# Tuning a minibinder against a Eubacteriales head decoration protein

The binder covered a patch of strands on a Eubacteriales head decoration protein, where hydrophobic side chains lie beside polar groups and exposed backbone. The binder was a helical miniprotein of 89 residues. All structures and changes in binding described here were predicted by computer, not measured.

Target: MYFKQTEYESSPEFLASQHYINFTTTISDVGVRADENGRKYVLAGTVIGADGKAATTSTVSSQAVIGILFSTVDVTHGPQPGALMAEGYVIEARLKQAIDNSGTLQEEIKTSLTTKCPKITLR

Starting binder: HNSSGKISEEELNRLMAELAKAARPYADELKNAETDEEMEKVFNSLPPKVQELFRKVLKAEMAYEGQVGGPDEDEILLFMQFFVYRNFQ

Folding the sequences together gives this model.
Amino acid sequence: MYFKQTEYESSPEFLASQHYINFTTTISDVGVRADENGRKYVLAGTVIGADGKAATTSTVSSQAVIGILFSTVDVTHGPQPGALMAEGYVIEARLKQAIDNSGTLQEEIKTSLTTKCPKITLR
Amino acid sequence: HNSSGKISEEELNRLMAELAKAARPYADELKNAETDEEMEKVFNSLPPKVQELFRKVLKAEMAYEGQVGGPDEDEILLFMQFFVYRNFQ
Repeated sequence: MYFKQTEYESSPEFLASQHYINFTTTISDVGVRADENGRKYVLAGTVIGADGKAATTSTVSSQAVIGILFSTVDVTHGPQPGALMAEGYVIEARLKQAIDNSGTLQEEIKTSLTTKCPKITLR
Repeated sequence: HNSSGKISEEELNRLMAELAKAARPYADELKNAETDEEMEKVFNSLPPKVQELFRKVLKAEMAYEGQVGGPDEDEILLFMQFFVYRNFQ
């Protein structure tokens, strides 16, 4: 009776339940700013488009949103594989594109997410 | 360490490319399917070899992500949608 222990770190803060399905895509380093230590991260809870980049209000008109990044990806040295949630239950206010004062995603991003990822439930 | 045969990123990418090539003749139908019902109709209309390849690649994806279990109807349709967005826009 083995458990998989490689992913036993605490659940992402945006998870509302332990039911989810993840698929792999390449996470782009384009436009990712380095932090104070020179590292480039794409953070868990980022809404990701088909181009492997964080969704913006301008990109969602031309590119489908395909999921929410499940685990932070270090792209300091270029694109890297990342786990995207394609199905699951999500606390909207904890997503990286959520507006802190409103606790909701920007409207264009939210519309794309709910339309293109109908198996992701926002709470 | 898990000693079972984990699929490498390179092998997963190879399988995804094989699926993309096999599915390309059906790209318009796949792109136009927006609901589970529409996607299920398209899936059932694909040649059996293409259906089998979708299931094979889904199984490889789930193994790469560490998610055990076989594909079922809901997971296959979800994967098809993800696949279309990633590969056919």

At the start, binder helix 4 ran along target N22 to T24, while helix 5 reached target I21, F23, I66 and K116. Each mutant was built on, and compared with, the best design so far.

## 1. F82L and Y85I

Together, F82L and Y85I were predicted to be severely damaging. In helix 5, F82 had rested on target F23 and I66, and Y85 on target A64, I66 and K116. The mutant could not be placed reliably. Smaller aliphatic side chains may have underfilled this surface.

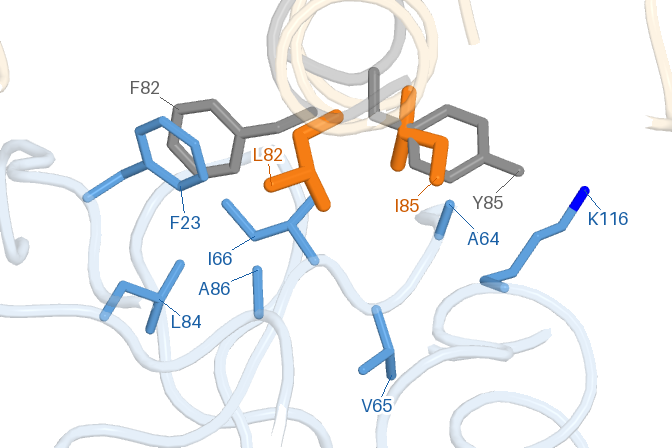
F82L and Y85I near target F23, A64, I66 and K116, with old side chains gray, new ones orange and target residues blue. Throughout, dashed lines are the polar contacts of just the one model drawn; the text counts only contacts that most of the models share.

## 2. E61F and E65Q

With E61F and E65Q in helix 4, predicted binding was essentially unchanged. F61 still lay against target F23 and T24 but could not make the glutamate's hydrogen bonds to T24. Q65 bonded to the backbone of target N22 and T24, whereas E65 had bonded to the T24 side chain. Gains and losses may have cancelled.

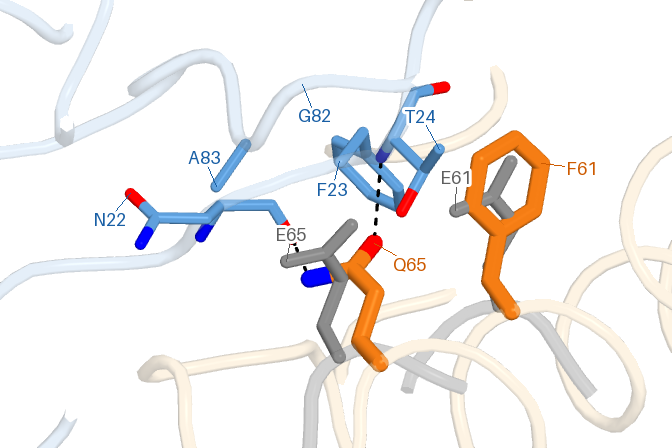
E61F and E65Q beside target N22, F23 and T24.

## 3. F82L and Y85N

The pair F82L and Y85N ranked lower. No dependable pose emerged to show what replaced the aromatic contacts around target I66, and neither replacement could be blamed individually.

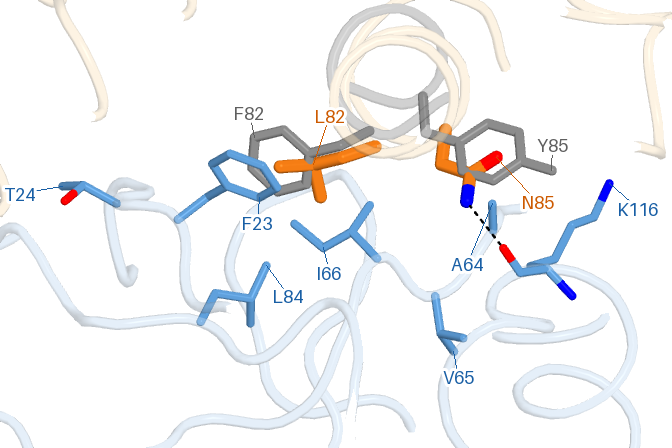
F82L and Y85N near target F23, A64, I66 and K116.

## 4. E65D

E65D was expected to reduce affinity. E65 had touched target N22, F23 and A83 and hydrogen-bonded to T24, but the mutant's pose was uncertain. Perhaps the shorter side chain held its charge in a less suitable spot.

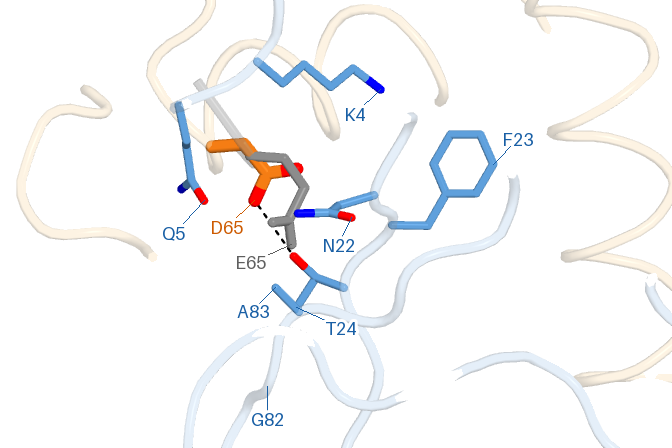
E65D beside target N22, F23, T24 and A83.

## 5. Q67N and L78M

Q67N and L78M were predicted to be tolerated. In the binder's loop, N67 preserved the hydrogen bond to target N22's backbone and added contact with I21. In helix 5, flexible M78 covered target I21, F23, A86 and K119 as leucine had, and also reached E87. With no clear gain, neither was kept.

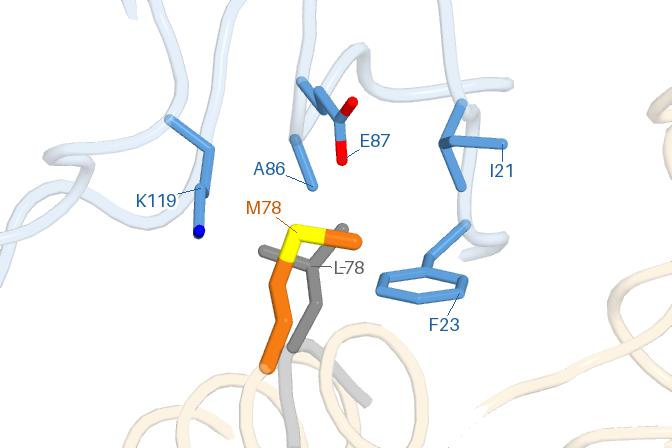
L78M among target I21, F23, A86, E87 and K119.

## 6. E65N

E65N was expected to enhance affinity and was carried forward. Asparagine retained the contact with target N22 and the hydrogen bond to T24, while giving up F23 and A83. Since similarly sized aspartate had ranked lower, a neutral amide probably suited this partly covered site better than a carboxylate.

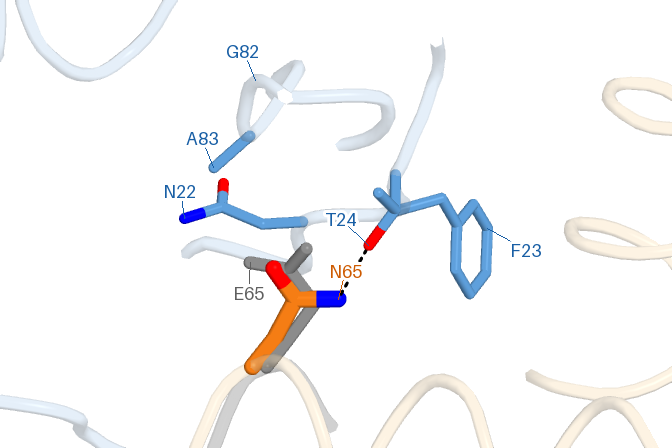
E65N next to target N22, F23 and T24.

## 7. D72I and F82V

Predicted binding fell sharply with D72I and F82V, and the binder's placement became uncertain. Loop residue D72 had made no consistent target contact, whereas F82 had nestled among target F23, T24, I66 and L84. That made the much smaller valine the likelier culprit, though it was not tested alone.

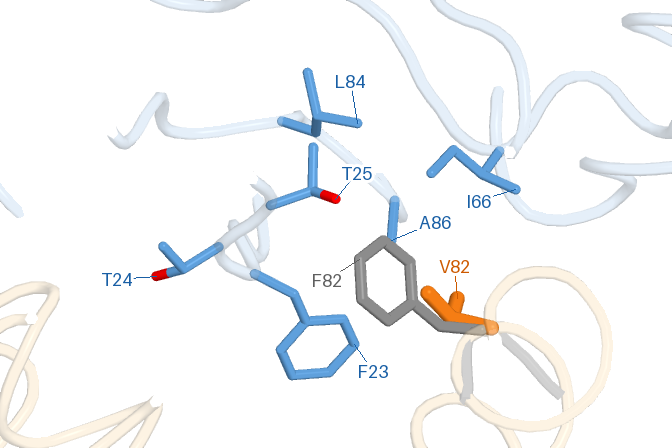
F82V near target F23, T24, I66 and L84, with the mutant overlaid on the earlier pose.

## 8. Y85N

Y85N by itself improved predicted binding and joined the best design so far. Asparagine left target I66, stayed against A64 and K116, and added a hydrogen bond to the K116 backbone, which plausibly outweighed the lost ring. This cast suspicion on F82L in mutant 3, although that mutant also lacked E65N.

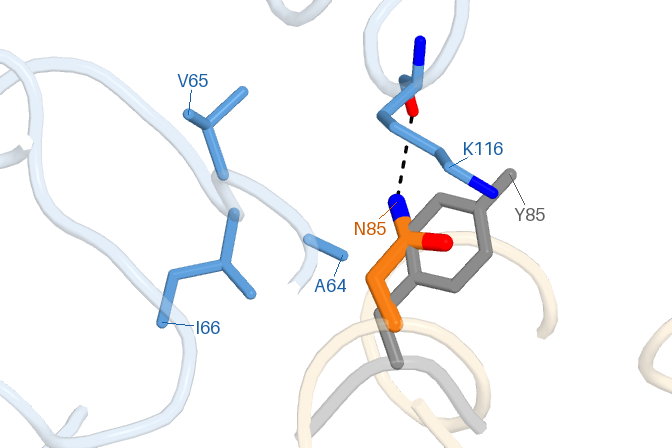
Y85N beside target A64, I66 and K116.

## 9. Q67S

Q67S ranked about level and was not retained. By now Q67 only grazed target I21 and N22, and serine just brushed N22, so this loop position apparently contributed little.

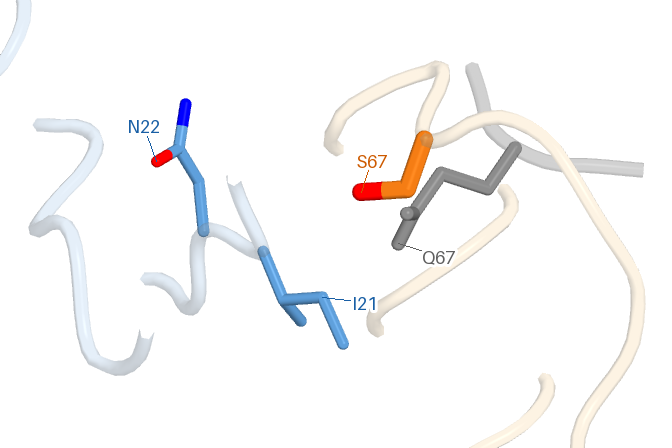
Q67S near target I21 and N22.

## 10. Q81R and R86A

The helix 5 replacements Q81R and R86A were expected to help, and both were kept. R81 touched target P118, as glutamine had. Binder A86 gave up arginine's hydrogen bonds to target T25 and the T24 backbone but settled against I66, which binder N85 now reached too. Closer packing there may have repaid the lost bonds, but the credit could not be divided.

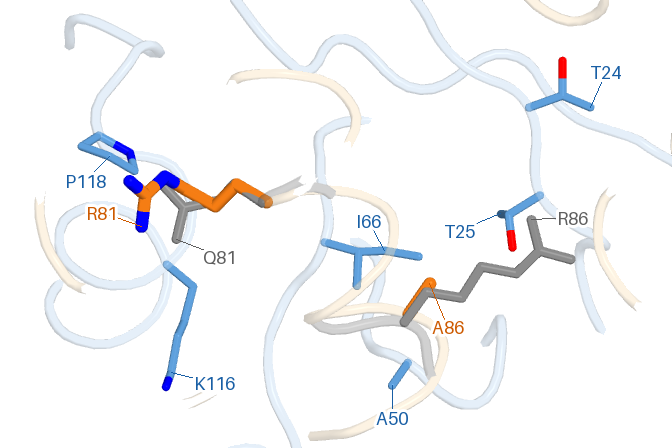
Q81R and R86A with target T24, T25, I66 and P118.

## 11. L58I

L58I left predicted binding about the same and was set aside. Both isomers touched target F23 from helix 4, suggesting that the branching mattered little.

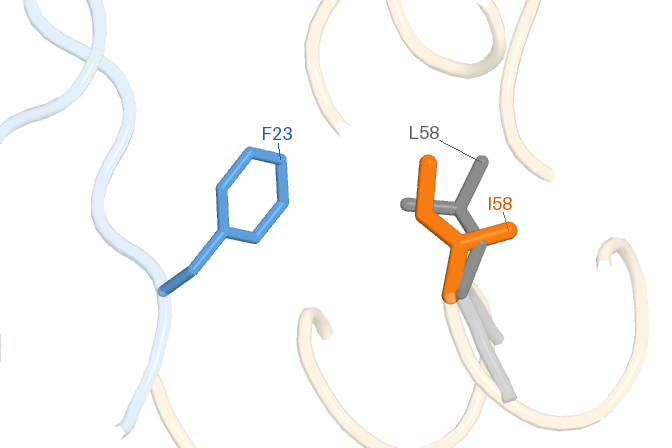
L58I against target F23.

## 12. E61I and N85W

Combining E61I with N85W was expected to hurt badly. I61 lost the hydrogen bonds to target T24. Bulky W85 lay on target T25, A50 and I66 without bonding to the K116 backbone. The binder shifted, breaking the salt bridge from its D36 to target K119 and the helix 1 contacts with target P81 and T24.

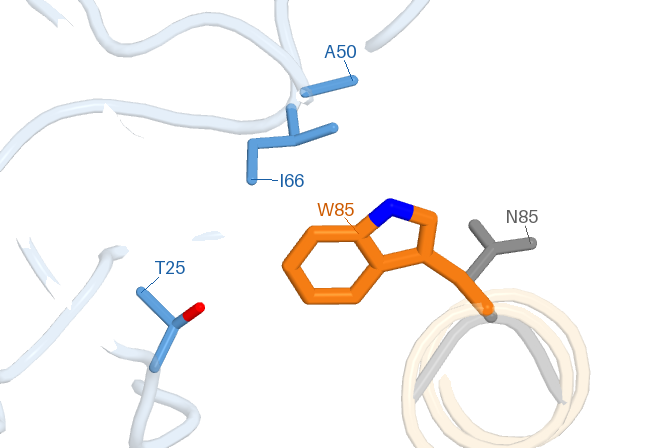
N85W near target T25, A50 and I66, with the old binder overlaid on the new pose.

## 13. L12I

L12I was predicted to be neutral and was not adopted. Isoleucine lacked leucine's steady contact with target T24, so that contact from helix 1 seemed dispensable.

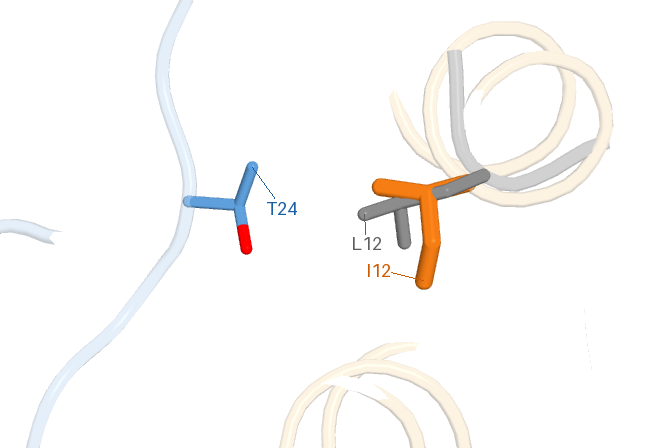
L12I near target T24.

## 14. F82G

F82G was expected to reduce affinity drastically, and no trustworthy pose remained. This lone replacement removed the ring that had met target F23, T24, I66 and L84. Glycine probably left a cavity and may also have loosened helix 5.

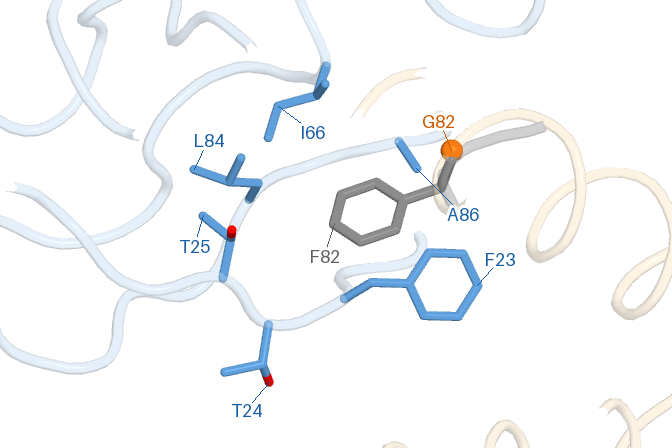
F82G near target F23, T24, I66 and L84, with the mutant superimposed on the earlier pose.

## 15. L12E and F79A

The mutant carrying L12E and F79A ranked far lower. E12 lost touch with target T24, and A79 in helix 5 still met target F23, though with only a methyl group. Binder N65 also lost its hold on target N22 and T24. Either the smaller side chain or the new charge could have unsettled the interface.

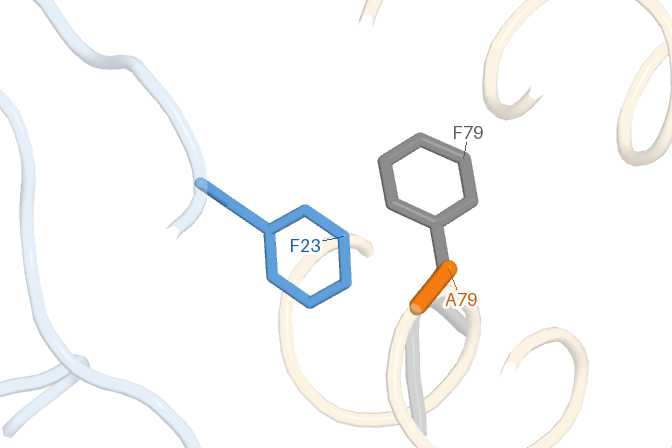
F79A beside target F23.

## 16. L78F

L78F was predicted to be highly damaging. Phenylalanine touched target I21, F23, A86, E87 and K119, just as leucine had, but the salt bridge between binder D36 and target K119 disappeared, as did binder Y64's contact with target T24. The rigid ring may have been too bulky for the site.

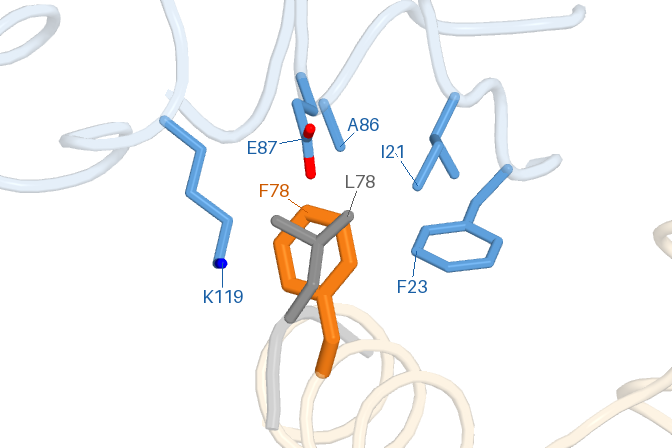
L78F among target I21, F23, A86, E87 and K119.

## 17. L78M and F79M

Predicted binding was greatly reduced by L78M with F79M. Both methionines kept their predecessors' partners, including target F23, so the contacts did not explain the drop. L78M had been tolerated in mutant 5, in a different context, which tentatively implicated the loss of the F79 ring.

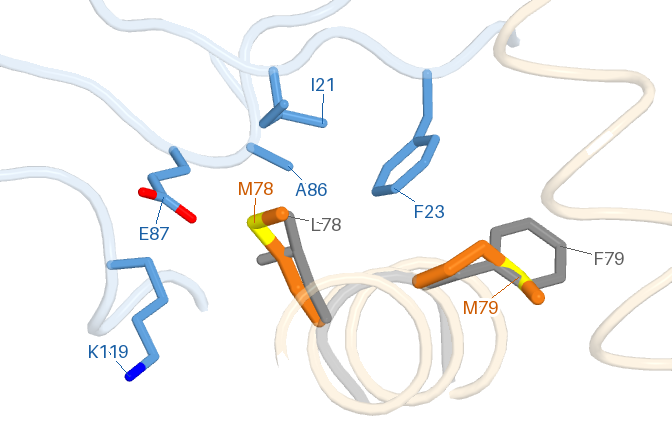
L78M and F79M near target I21, F23, A86, E87 and K119.

## 18. E61I

On its own, E61I ranked lower. Isoleucine stayed on target F23 but lost both packing and hydrogen bonding with T24. That was a plausible cause, as F61 in mutant 2 had at least kept the packing. The drop was smaller than in mutant 12, suggesting that N85W had added harm there.

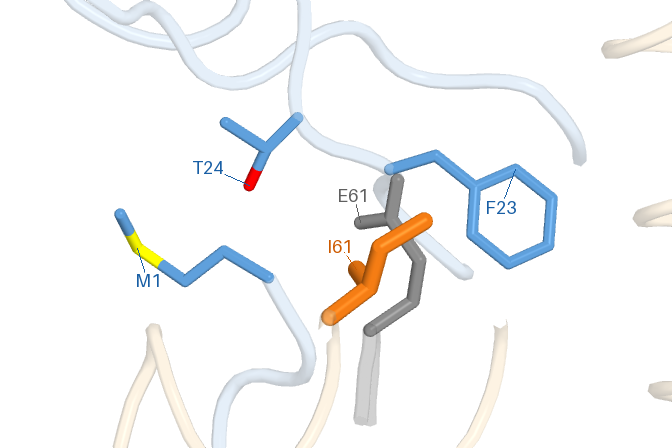
E61I beside target F23 and T24.

## 19. E61D and N65Q

E61D and N65Q together were predicted to be advantageous, and both were kept. The shorter D61 preserved packing on target F23 and T24 and the hydrogen bonds to T24's side chain and backbone. The longer Q65 traded its bond to target T24 for one to the N22 backbone, while binder Y64 gained contact with target P81. The new lengths may have fitted the strand better, but neither was tested alone.

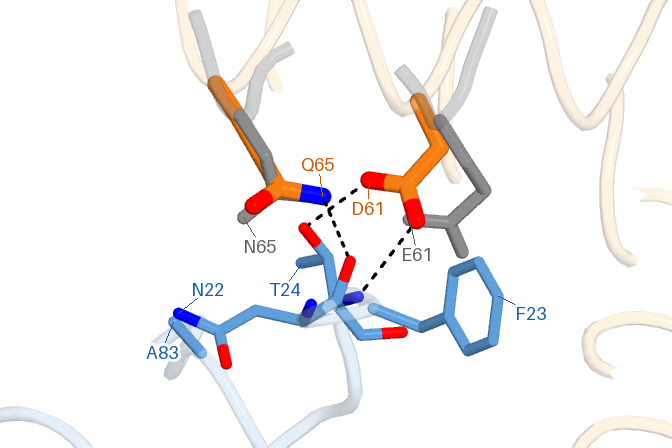
E61D and N65Q along target N22, F23 and T24.

## What this target wants from a binder

Mutant 19 was the best overall. It differed from the start by E61D, E65Q, Q81R, Y85N and R86A, and had a confidently modelled interface and much better predicted binding.

Final binder: HNSSGKISEEELNRLMAELAKAARPYADELKNAETDEEMEKVFNSLPPKVQELFRKVLKADMAYQGQVGGPDEDEILLFMRFFVNANFQ

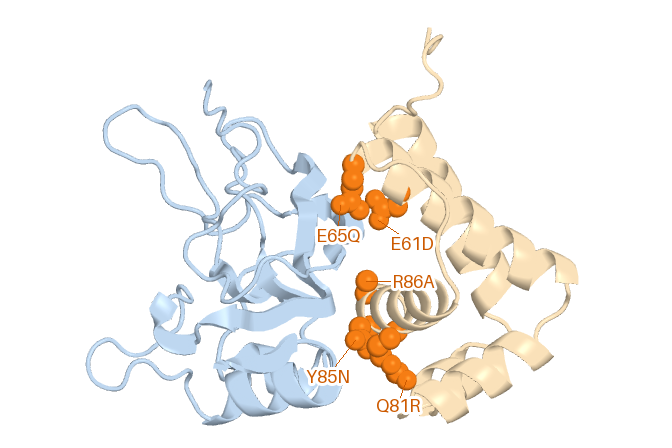
The final complex, with the target pale blue, the binder pale orange and side chains that differ from the start as orange spheres.

The predictions favored a hydrophobic cluster around target F23, made of binder L58, L78, F79 and F82. Position 82 did best as phenylalanine, which also reached target I66 and L84. The same appeared true of 79, although it was never changed alone. Leucine suited 78, and either leucine or isoleucine suited 58.

Around that cluster, they favored polar side chains able to bond to the target's backbone: a carboxylate at binder 61 for target T24, a neutral amide at 65 near target N22, and asparagine at 85 for target K116. Alanine at 86 fitted against target I66 when paired with R81. The salt bridge from binder D36 to target K119 persisted, while positions 12 and 67 accepted modest changes.

The predictions argued against shrinking F82 or F79, phenylalanine at 78, isoleucine at 61, aspartate at 65 and, probably, tryptophan at 85.